A binder for this site on a GrpB family protein had to satisfy several kinds of chemistry at once: a strand edge offering backbone hydrogen bonds, a nonpolar patch beside it, and charged side chains around both. All complexes described here were modelled, and the binding outcomes drawn from them are predictions, not measurements.

Target sequence: MHSLSAKPIIDIDVVIKDYSMLDAVISALERIDYHHEGNLGIAGREAFKYEGKTHLRKHHLYVCPRDSEELKRHIAFREYLRSHPEAVREYSRIKEEGAALYPFDIEKYIEHKSPFVERIYSEIGI

Starting minibinder, 91 residues: QDEDEDEEEAEQLLPQMMILAQFAYDVAAARASSSSSSSDDDPEIIIIIRMYDEDGEEDPEARIPFSSARGRAALPAARRALRRFLRRLRQ

The predicted pose of the binder on its target:
């Protein structure tokens, strides 16, 4: 039973005003060796892959329009937690419970957390 | 291995992040020459960098806006913001 990497994983979101900028951004990222993979089934998030950057920490790179629903939900959820320490503590307990119950089943772990996440979205109104 | 490897990774992260900052500046500058202007309140591009502790409670974040109105001043500001972010990761 192993925890994942002790070092954090980096997520990089390049937020653009709207999709009219996408072609220019794709071309610019290609010049620095990030290759567009499309949205991979998630509207409002364009994924990019890279190869041979072994000198860099593991990271994910996405391009999202400013109005991306997925980006809005993620930001709102984090801002809620930052202003509600009691919610942070409750979420921590839920994560610990899920990890203990489902140490090798990521789908069950995600399902264990989902009621809390959905409750917060409801309280925010999204 | 712990302190030396972490210090080496942090030193390599800044150059990579500055490459992305240069890309964002170039895109914002190109947009200014062909479309409506932007401002610090309505940037062309925002780079958001998050760190995930897979079991962690807090998710460190840097937000670096790029607008045509700031021009080349955007890059030194981005470098300062990235340094602050990377120093937080080492603590």
């Amino acid at each position: 039973m192993h925890s994942l990497s002790a070092k954090p994983i980096i997520d990089i979101d390049v937020v653009i005003k709207d999709y009219s900028m996408l072609d220019a951004v794709i071309s610019a990222l290609e010049r620095i060796d990030y290759h567009h993979e499309g949205n991979l089934g998630i509207a409002g998030r364009e994924a990019f892959k890279y190869e041979g950057k072994t000198h860099l920490r593991k990271h994910h790179l996405y391009v999202c329009p400013r109005d991306s629903e997925e980006l809005k939900r993620h930001i709102a959820f984090r801002e809620y937690l930052r202003s509600h320490p009691e919610a942070v503590r409750e979420y921590s307990r839920i994560k610990e419970e899920g990890a203990a119950l489902y140490p090798f089943d990521i789908e069950k772990y995600i399902e264990h957390k989902s009621p809390f996440v959905e409750r917060i979205y409801s309280e925010i109104g999204i | 291995q712990d302190e030396d490897e972490d210090e080496e990774e942090a030193e390599q992260l800044l150059p990579q992040m500055m490459i992305l900052a240069q890309f964002a500046y170039d895109v914002a500058a190109a947009r200014a020459s062909s479309s409506s202007s932007s401002s610090d309140d309505d940037p062309e591009i925002i780079i958001i960098i998050r760190m995930y502790d897979e079991d962690g409670e807090e998710d460190p974040e840097a937000r670096i806006p790029f607008s045509s109105a700031r021009g080349r001043a955007a890059l030194p500001a981005a470098r300062r913001a990235l340094r602050r972010f990377l120093r937080r990761l080492r603590q």

The starting design laid its first helix across the nonpolar patch and paired its first strand with the target's. Each trial was made from, and compared with, the baseline, meaning the best design so far. Substitutions always refer to the binder.

Trial 1 was L13E/F23W/I48V. Helix residues Leu13 and Phe23 had touched, respectively, target Arg57 and the patch of Val14, Val25, Ala28 and Leu29. Strand residue Ile48 had paired with target Asp13 and rested on Val15. Predicted affinity fell far below the baseline. No reliable complex emerged, so no single substitution could be blamed.

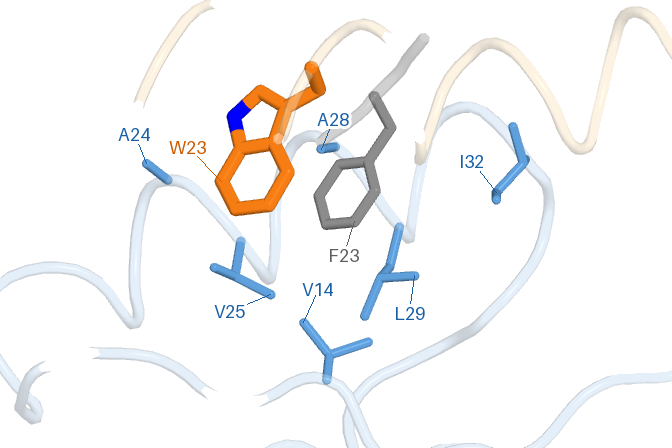
F23W near target Val14, Val25, Ala28 and Leu29, with the old side chain gray, the new one orange and target residues blue. These views use one predicted model apiece and draw its polar contacts as dashes; some don't hold up in repeat predictions, and the text doesn't count them.

Trial 2, D55N, neutralized a loop aspartate that had no lasting target contact. Per the model, binding moved downward. Asn55 made a backbone hydrogen bond to target Tyr109, but binder Glu44 lost its salt bridge to Lys17 and some nonpolar packing disappeared. Those distant losses may have outweighed the gain.

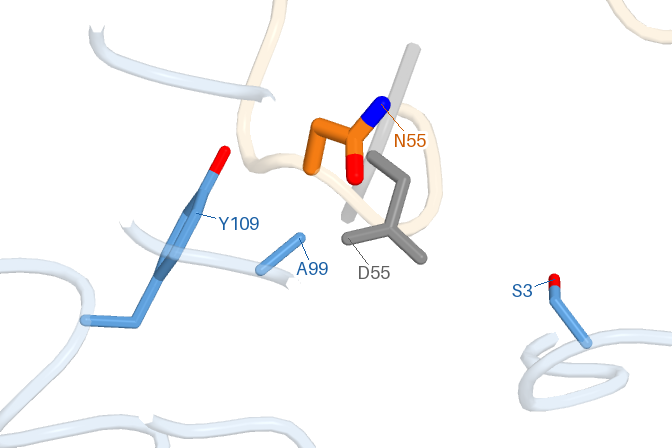
D55N with target Ser3, Ala99 and Tyr109.

Trial 3 combined E44R/I48Y/E61L. Glu44 and Glu61 had formed salt bridges with target Lys17 and Arg78, while Ile48 lay against Val15. The prediction was a large regression, without a dependable binding arrangement. Removing acids that faced basic residues was one plausible cause, inseparable from the bulkier tyrosine.

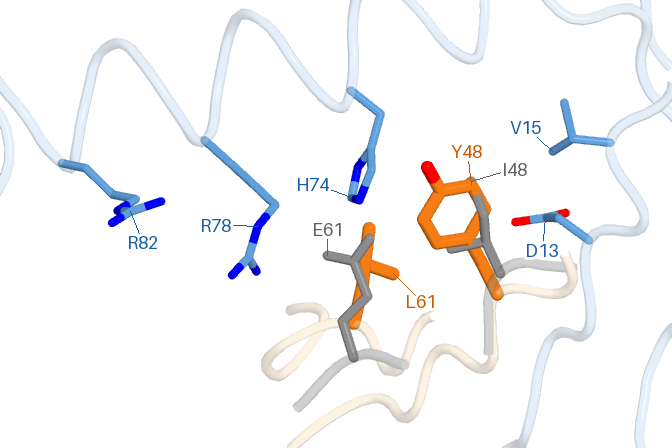
I48Y and E61L with target Asp13, Val15, His74 and Arg78.

Trial 4, F23N, replaced the helix ring that covered the target's nonpolar patch. It was predicted to hinder binding. Asn23 retained only Ala28, suggesting that a small polar amide covered this surface poorly.

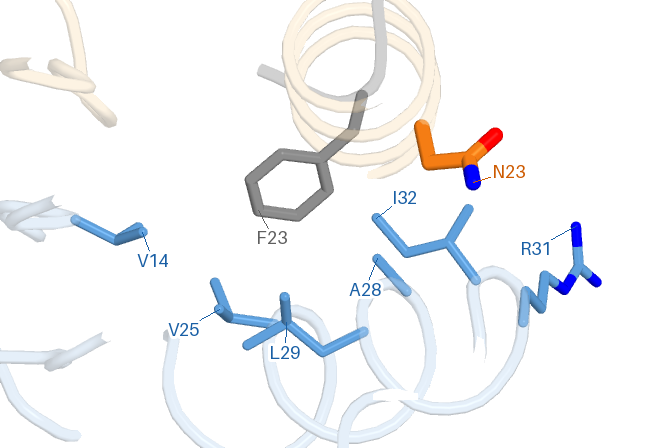
F23N with target Val14, Val25, Ala28 and Leu29.

Trial 5 was S38H/P43V/I48F. In the binder's loop, Ser38 had grazed target Lys17 and Pro43 had made a backbone hydrogen bond to Arg66; Ile48 sat on Val15. Modelled binding was far looser than the baseline. The model found no convincing placement, leaving the individual effects unknown.

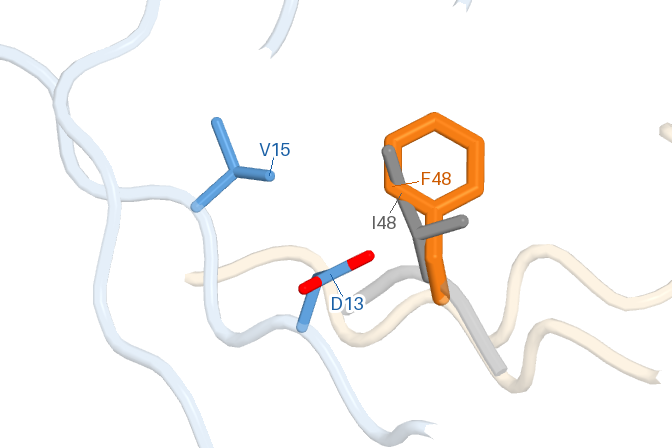
I48F with target Asp13 and Val15.

Trial 6, R50Q, altered a strand arginine that formed a salt bridge with target Asp13 and engaged His74, although it lay near the like-charged Arg78. Predicted affinity declined. Gln50 kept only the backbone pairing with Asp11, and the binder's salt bridges to Lys17 also went. Losing the side-chain hold on Asp13 and His74 probably cost more than relieving the repulsion gained.

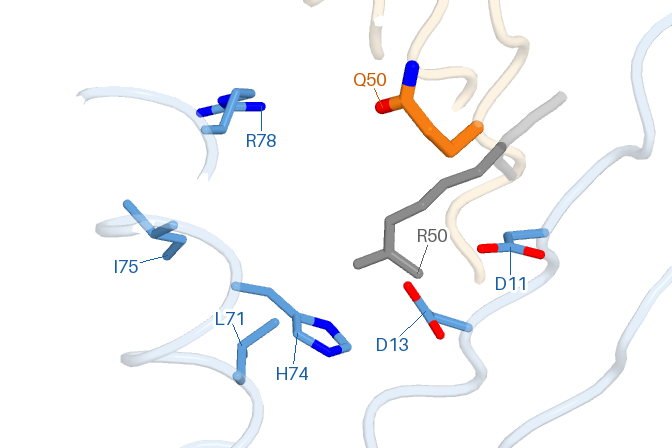
R50Q with target Asp11, Asp13, His74 and Arg78.

Trial 7, V27I, enlarged a helix residue that had only brushed target Met21, Val25 and Ala28. In the model, binding weakened. Ile27 reached Ala24, but binder Glu44 lost its bridge to Lys17. The local contacts did not explain the decline.

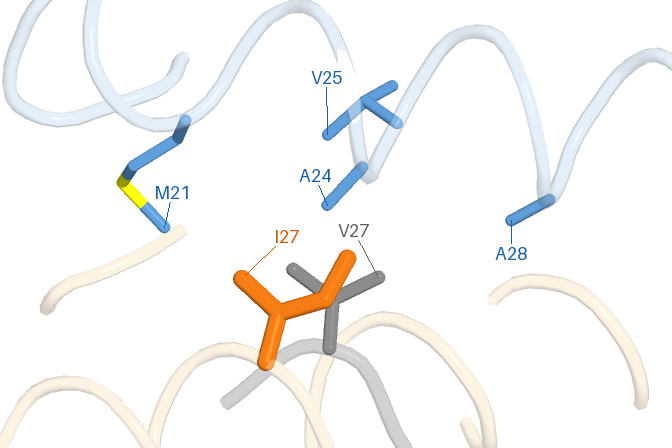
V27I with target Met21, Ala24, Val25 and Ala28.

Trial 8, M17L, changed a helix methionine resting on target Ile10 and Ile12. The prediction was an improvement, and this became the baseline. Leu17 only skimmed Ile12, so extra contact was not the reason. A less flexible side chain that still suited the helix may have helped.

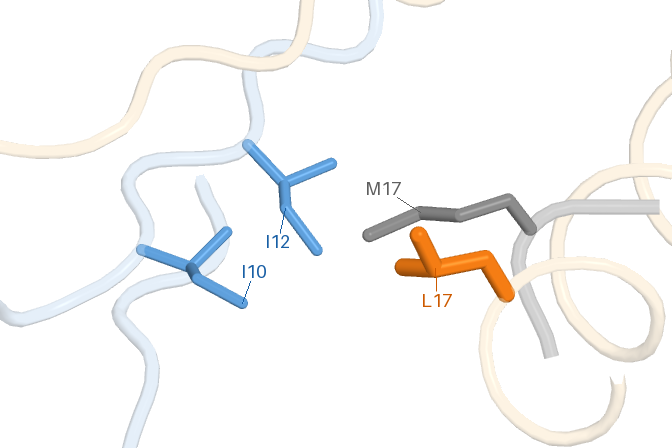
M17L with target Ile10 and Ile12.

Trial 9, E54G, removed a loop side chain that had just reached target Tyr109. It was predicted to help binding and was carried forward. Gly54 made no steady contact, but binder Tyr52 now met target His60, and binder Asp53 packed against and hydrogen-bonded to Tyr109. Glycine's backbone freedom may have let its neighbors settle.

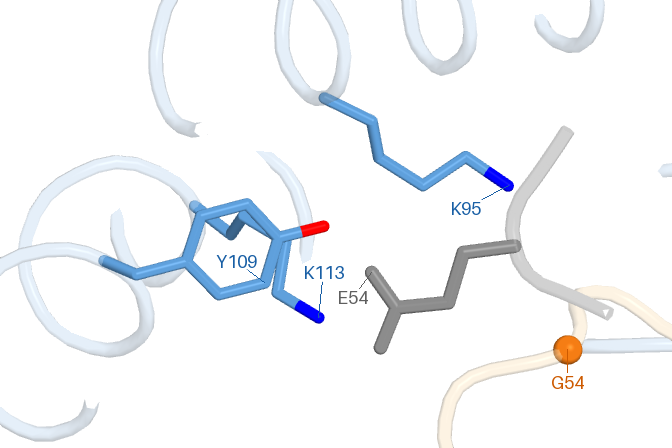
E54G with target Lys95, Tyr109 and Lys113.

Trial 10 combined L20T/I49L/R50H. Helix residue Leu20 had touched target Ile12, Tyr34 and Leu61, strand residue Ile49 had touched Ile12, and Arg50 had held Asp13 and His74. Modelled binding was on par with the baseline, which stayed. Thr20 met target Leu29, Leu49 kept Ile12, and His50 hydrogen-bonded to Asp13 and Arg78. These contacts may have offset the packing that binder Phe23 lost.

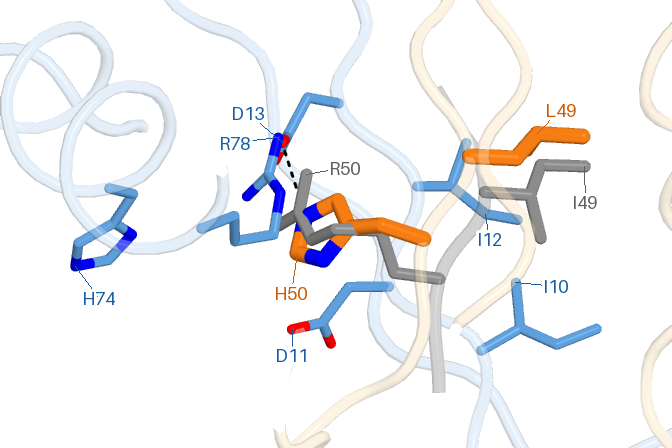
R50H and I49L with target Asp11, Ile12, Asp13 and Arg78.

Trial 11 was L20N/E44W/D55W. Leu20 had occupied its nonpolar site, Glu44 had paired with target Lys17, and Asp55 by now rested on target Tyr91. Predicted affinity dropped steeply, and no trustworthy complex formed. A polar amide in a nonpolar site, a missing salt bridge or the added bulk could each have contributed.

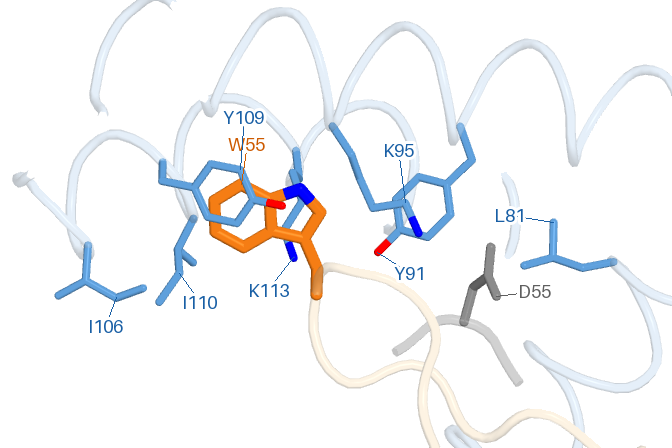
D55W laid onto the earlier design's pose, with target Tyr91, Tyr109 and Lys113.

Trial 12, L89P, replaced a leucine near the end of the second helix that lay against target Ile10 and Arg57. Per the model, binding hardly moved, and the baseline stayed. Pro89 had no steady contact and the binder shifted, with its Leu13 finding target His59 and its Gln16 finding Lys53. The new contacts may have compensated, and proline probably disrupted little so near the terminus.

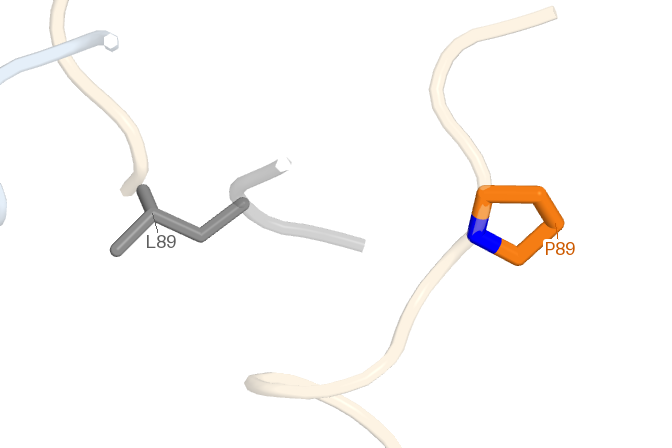
L89P, with the old binder laid onto the new pose.

Trial 13 was F23L/E57A/F85D. Phe23 had covered the patch, now including target Ile32; loop residue Glu57 had no stable partner; and Phe85 in the second helix had touched target Ile10. The prediction was a large regression. Leu23 lost target Val25 and Ile32, Ala57 reached Leu81, and Asp85 left Ile10. Reduced nonpolar coverage was a likely cause, though neither ring's removal was tested alone here.

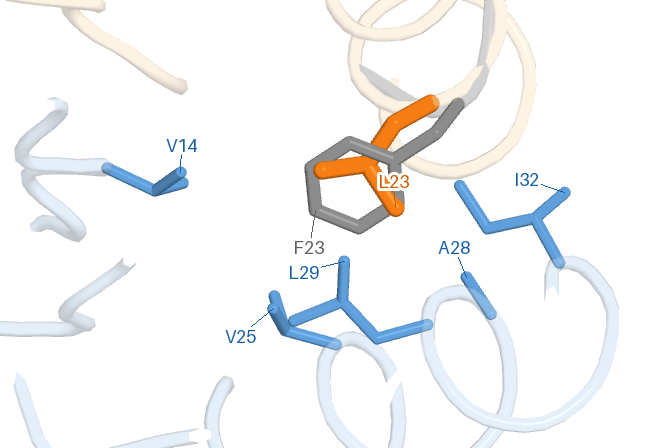
F23L with target Val14, Val25, Ala28, Leu29 and Ile32.

Trial 14 combined E44K/M51Q/L89R. Glu44 had bridged to target Lys17, strand residue Met51 had touched Pro8, and Leu89 had touched Ile10 and Arg57. The set was predicted to hinder binding severely. Gln51 kept Pro8, but Lys44 merely grazed Lys17 and Arg66, and Arg89 sat close to Arg57. Positive charges facing basic target residues probably contributed.

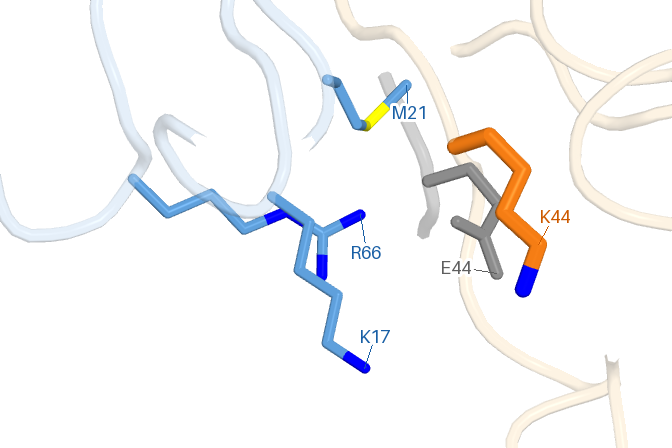
E44K with target Lys17, Met21 and Arg66.

Trial 15 was F23W/R31K/E57W. Phe23 had covered the patch, binder Arg31 in the same helix had leaned on target Met21, and Glu57 had no lasting contact. Modelled binding was tighter, and all three substitutions entered the baseline. Trp23 packed on target Val14, Val25 and Ala28, Lys31 came free, and Trp57 reached Arg82 and Val88. That new foothold may have helped, but no substitution was isolated. F23W had also appeared in trial 1, so it did not rule out predicted binding by itself.

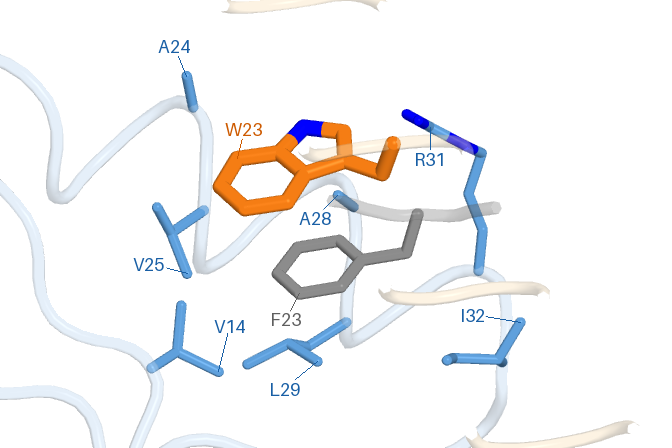
F23W with target Val14, Val25, Ala28 and Ile32.

Trial 16, E5Q, neutralized a glutamate early in the first helix that had no regular target partner. Predicted affinity declined. Gln5 had none either, and the distant binder Tyr52 lost target Ile110. The contacts offered no clear explanation.

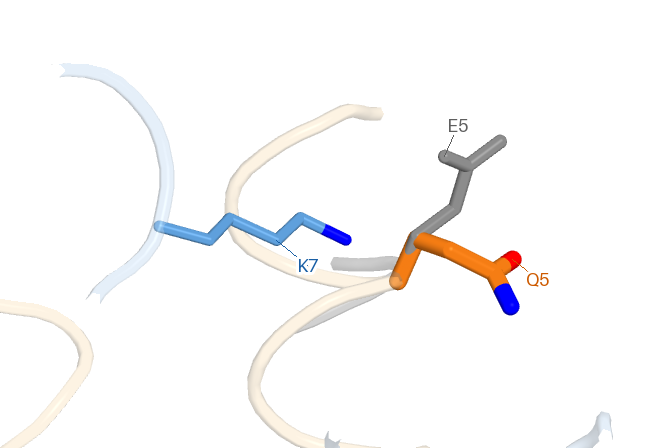
E5Q with target Lys7.

Trial 17, I48K, changed the strand isoleucine that paired through its backbone with target Asp13 and covered Val15. Per the model, binding fell sharply. The binder shifted, and Lys48 lost both interactions, only brushing target Asp11, Asp13 and Leu71. Every variant altered here had fared much worse, even the one with valine, but only this trial isolated the position. Isoleucine's particular size and β-branched shape may have steadied the strand pairing.

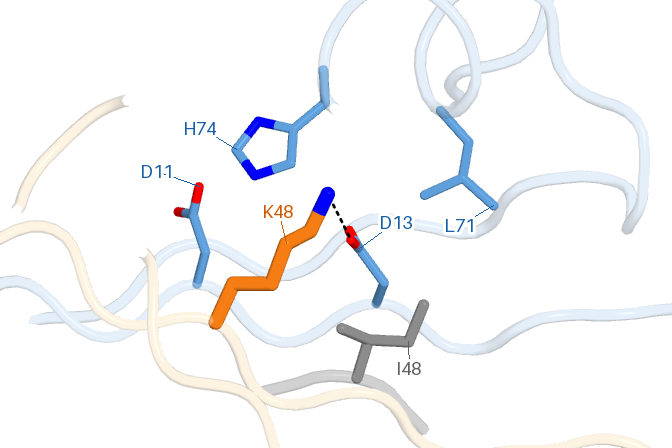
I48K, with the old binder laid onto the new pose, near target Asp11, Asp13, Leu71 and His74.

The best design came from trial 15. It carried M17L/F23W/R31K/E54G/E57W and was predicted to bind far better than the start, through a confidently modelled interface.

Final sequence: QDEDEDEEEAEQLLPQLMILAQWAYDVAAAKASSSSSSSDDDPEIIIIIRMYDGDGWEDPEARIPFSSARGRAALPAARRALRRFLRRLRQ

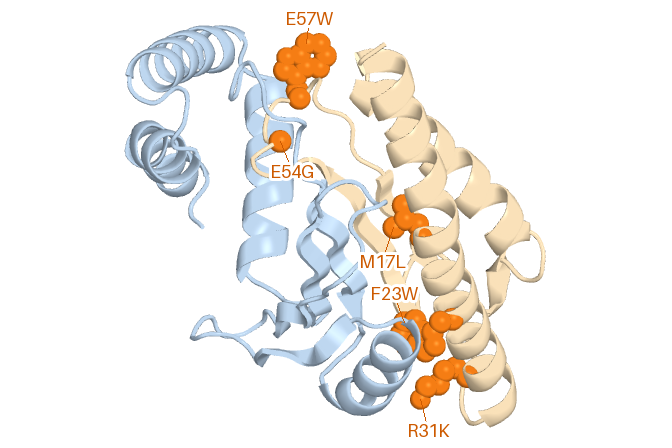
The final complex, with the target pale blue, the binder pale orange and side chains that differ from the start as orange spheres.

The predictions favored a binder whose residues 46, 48, 50 and 52 paired through the backbone with target Val15, Asp13, Asp11 and Ile9. Within that strand, they favored isoleucine at 48 and a side chain at 50 that engaged Asp13, either arginine or possibly histidine. The helix did best with leucine at 17 and a large aromatic at 23 over the target's nonpolar patch. In the loop, glycine at 54 was favored, and tryptophan at 57 was supported only in combination. The best design also kept acids at 42, 44 and 61 facing target Lys17, Arg66 and Arg78.

The predictions argued against replacing binder Ile48, putting a small polar residue at 23, or pointing positive charge toward target Lys17 and Arg57, although that last evidence came from combined substitutions. They also disfavored neutralizing binder Glu5 or Asp55, even when neither had a steady target contact.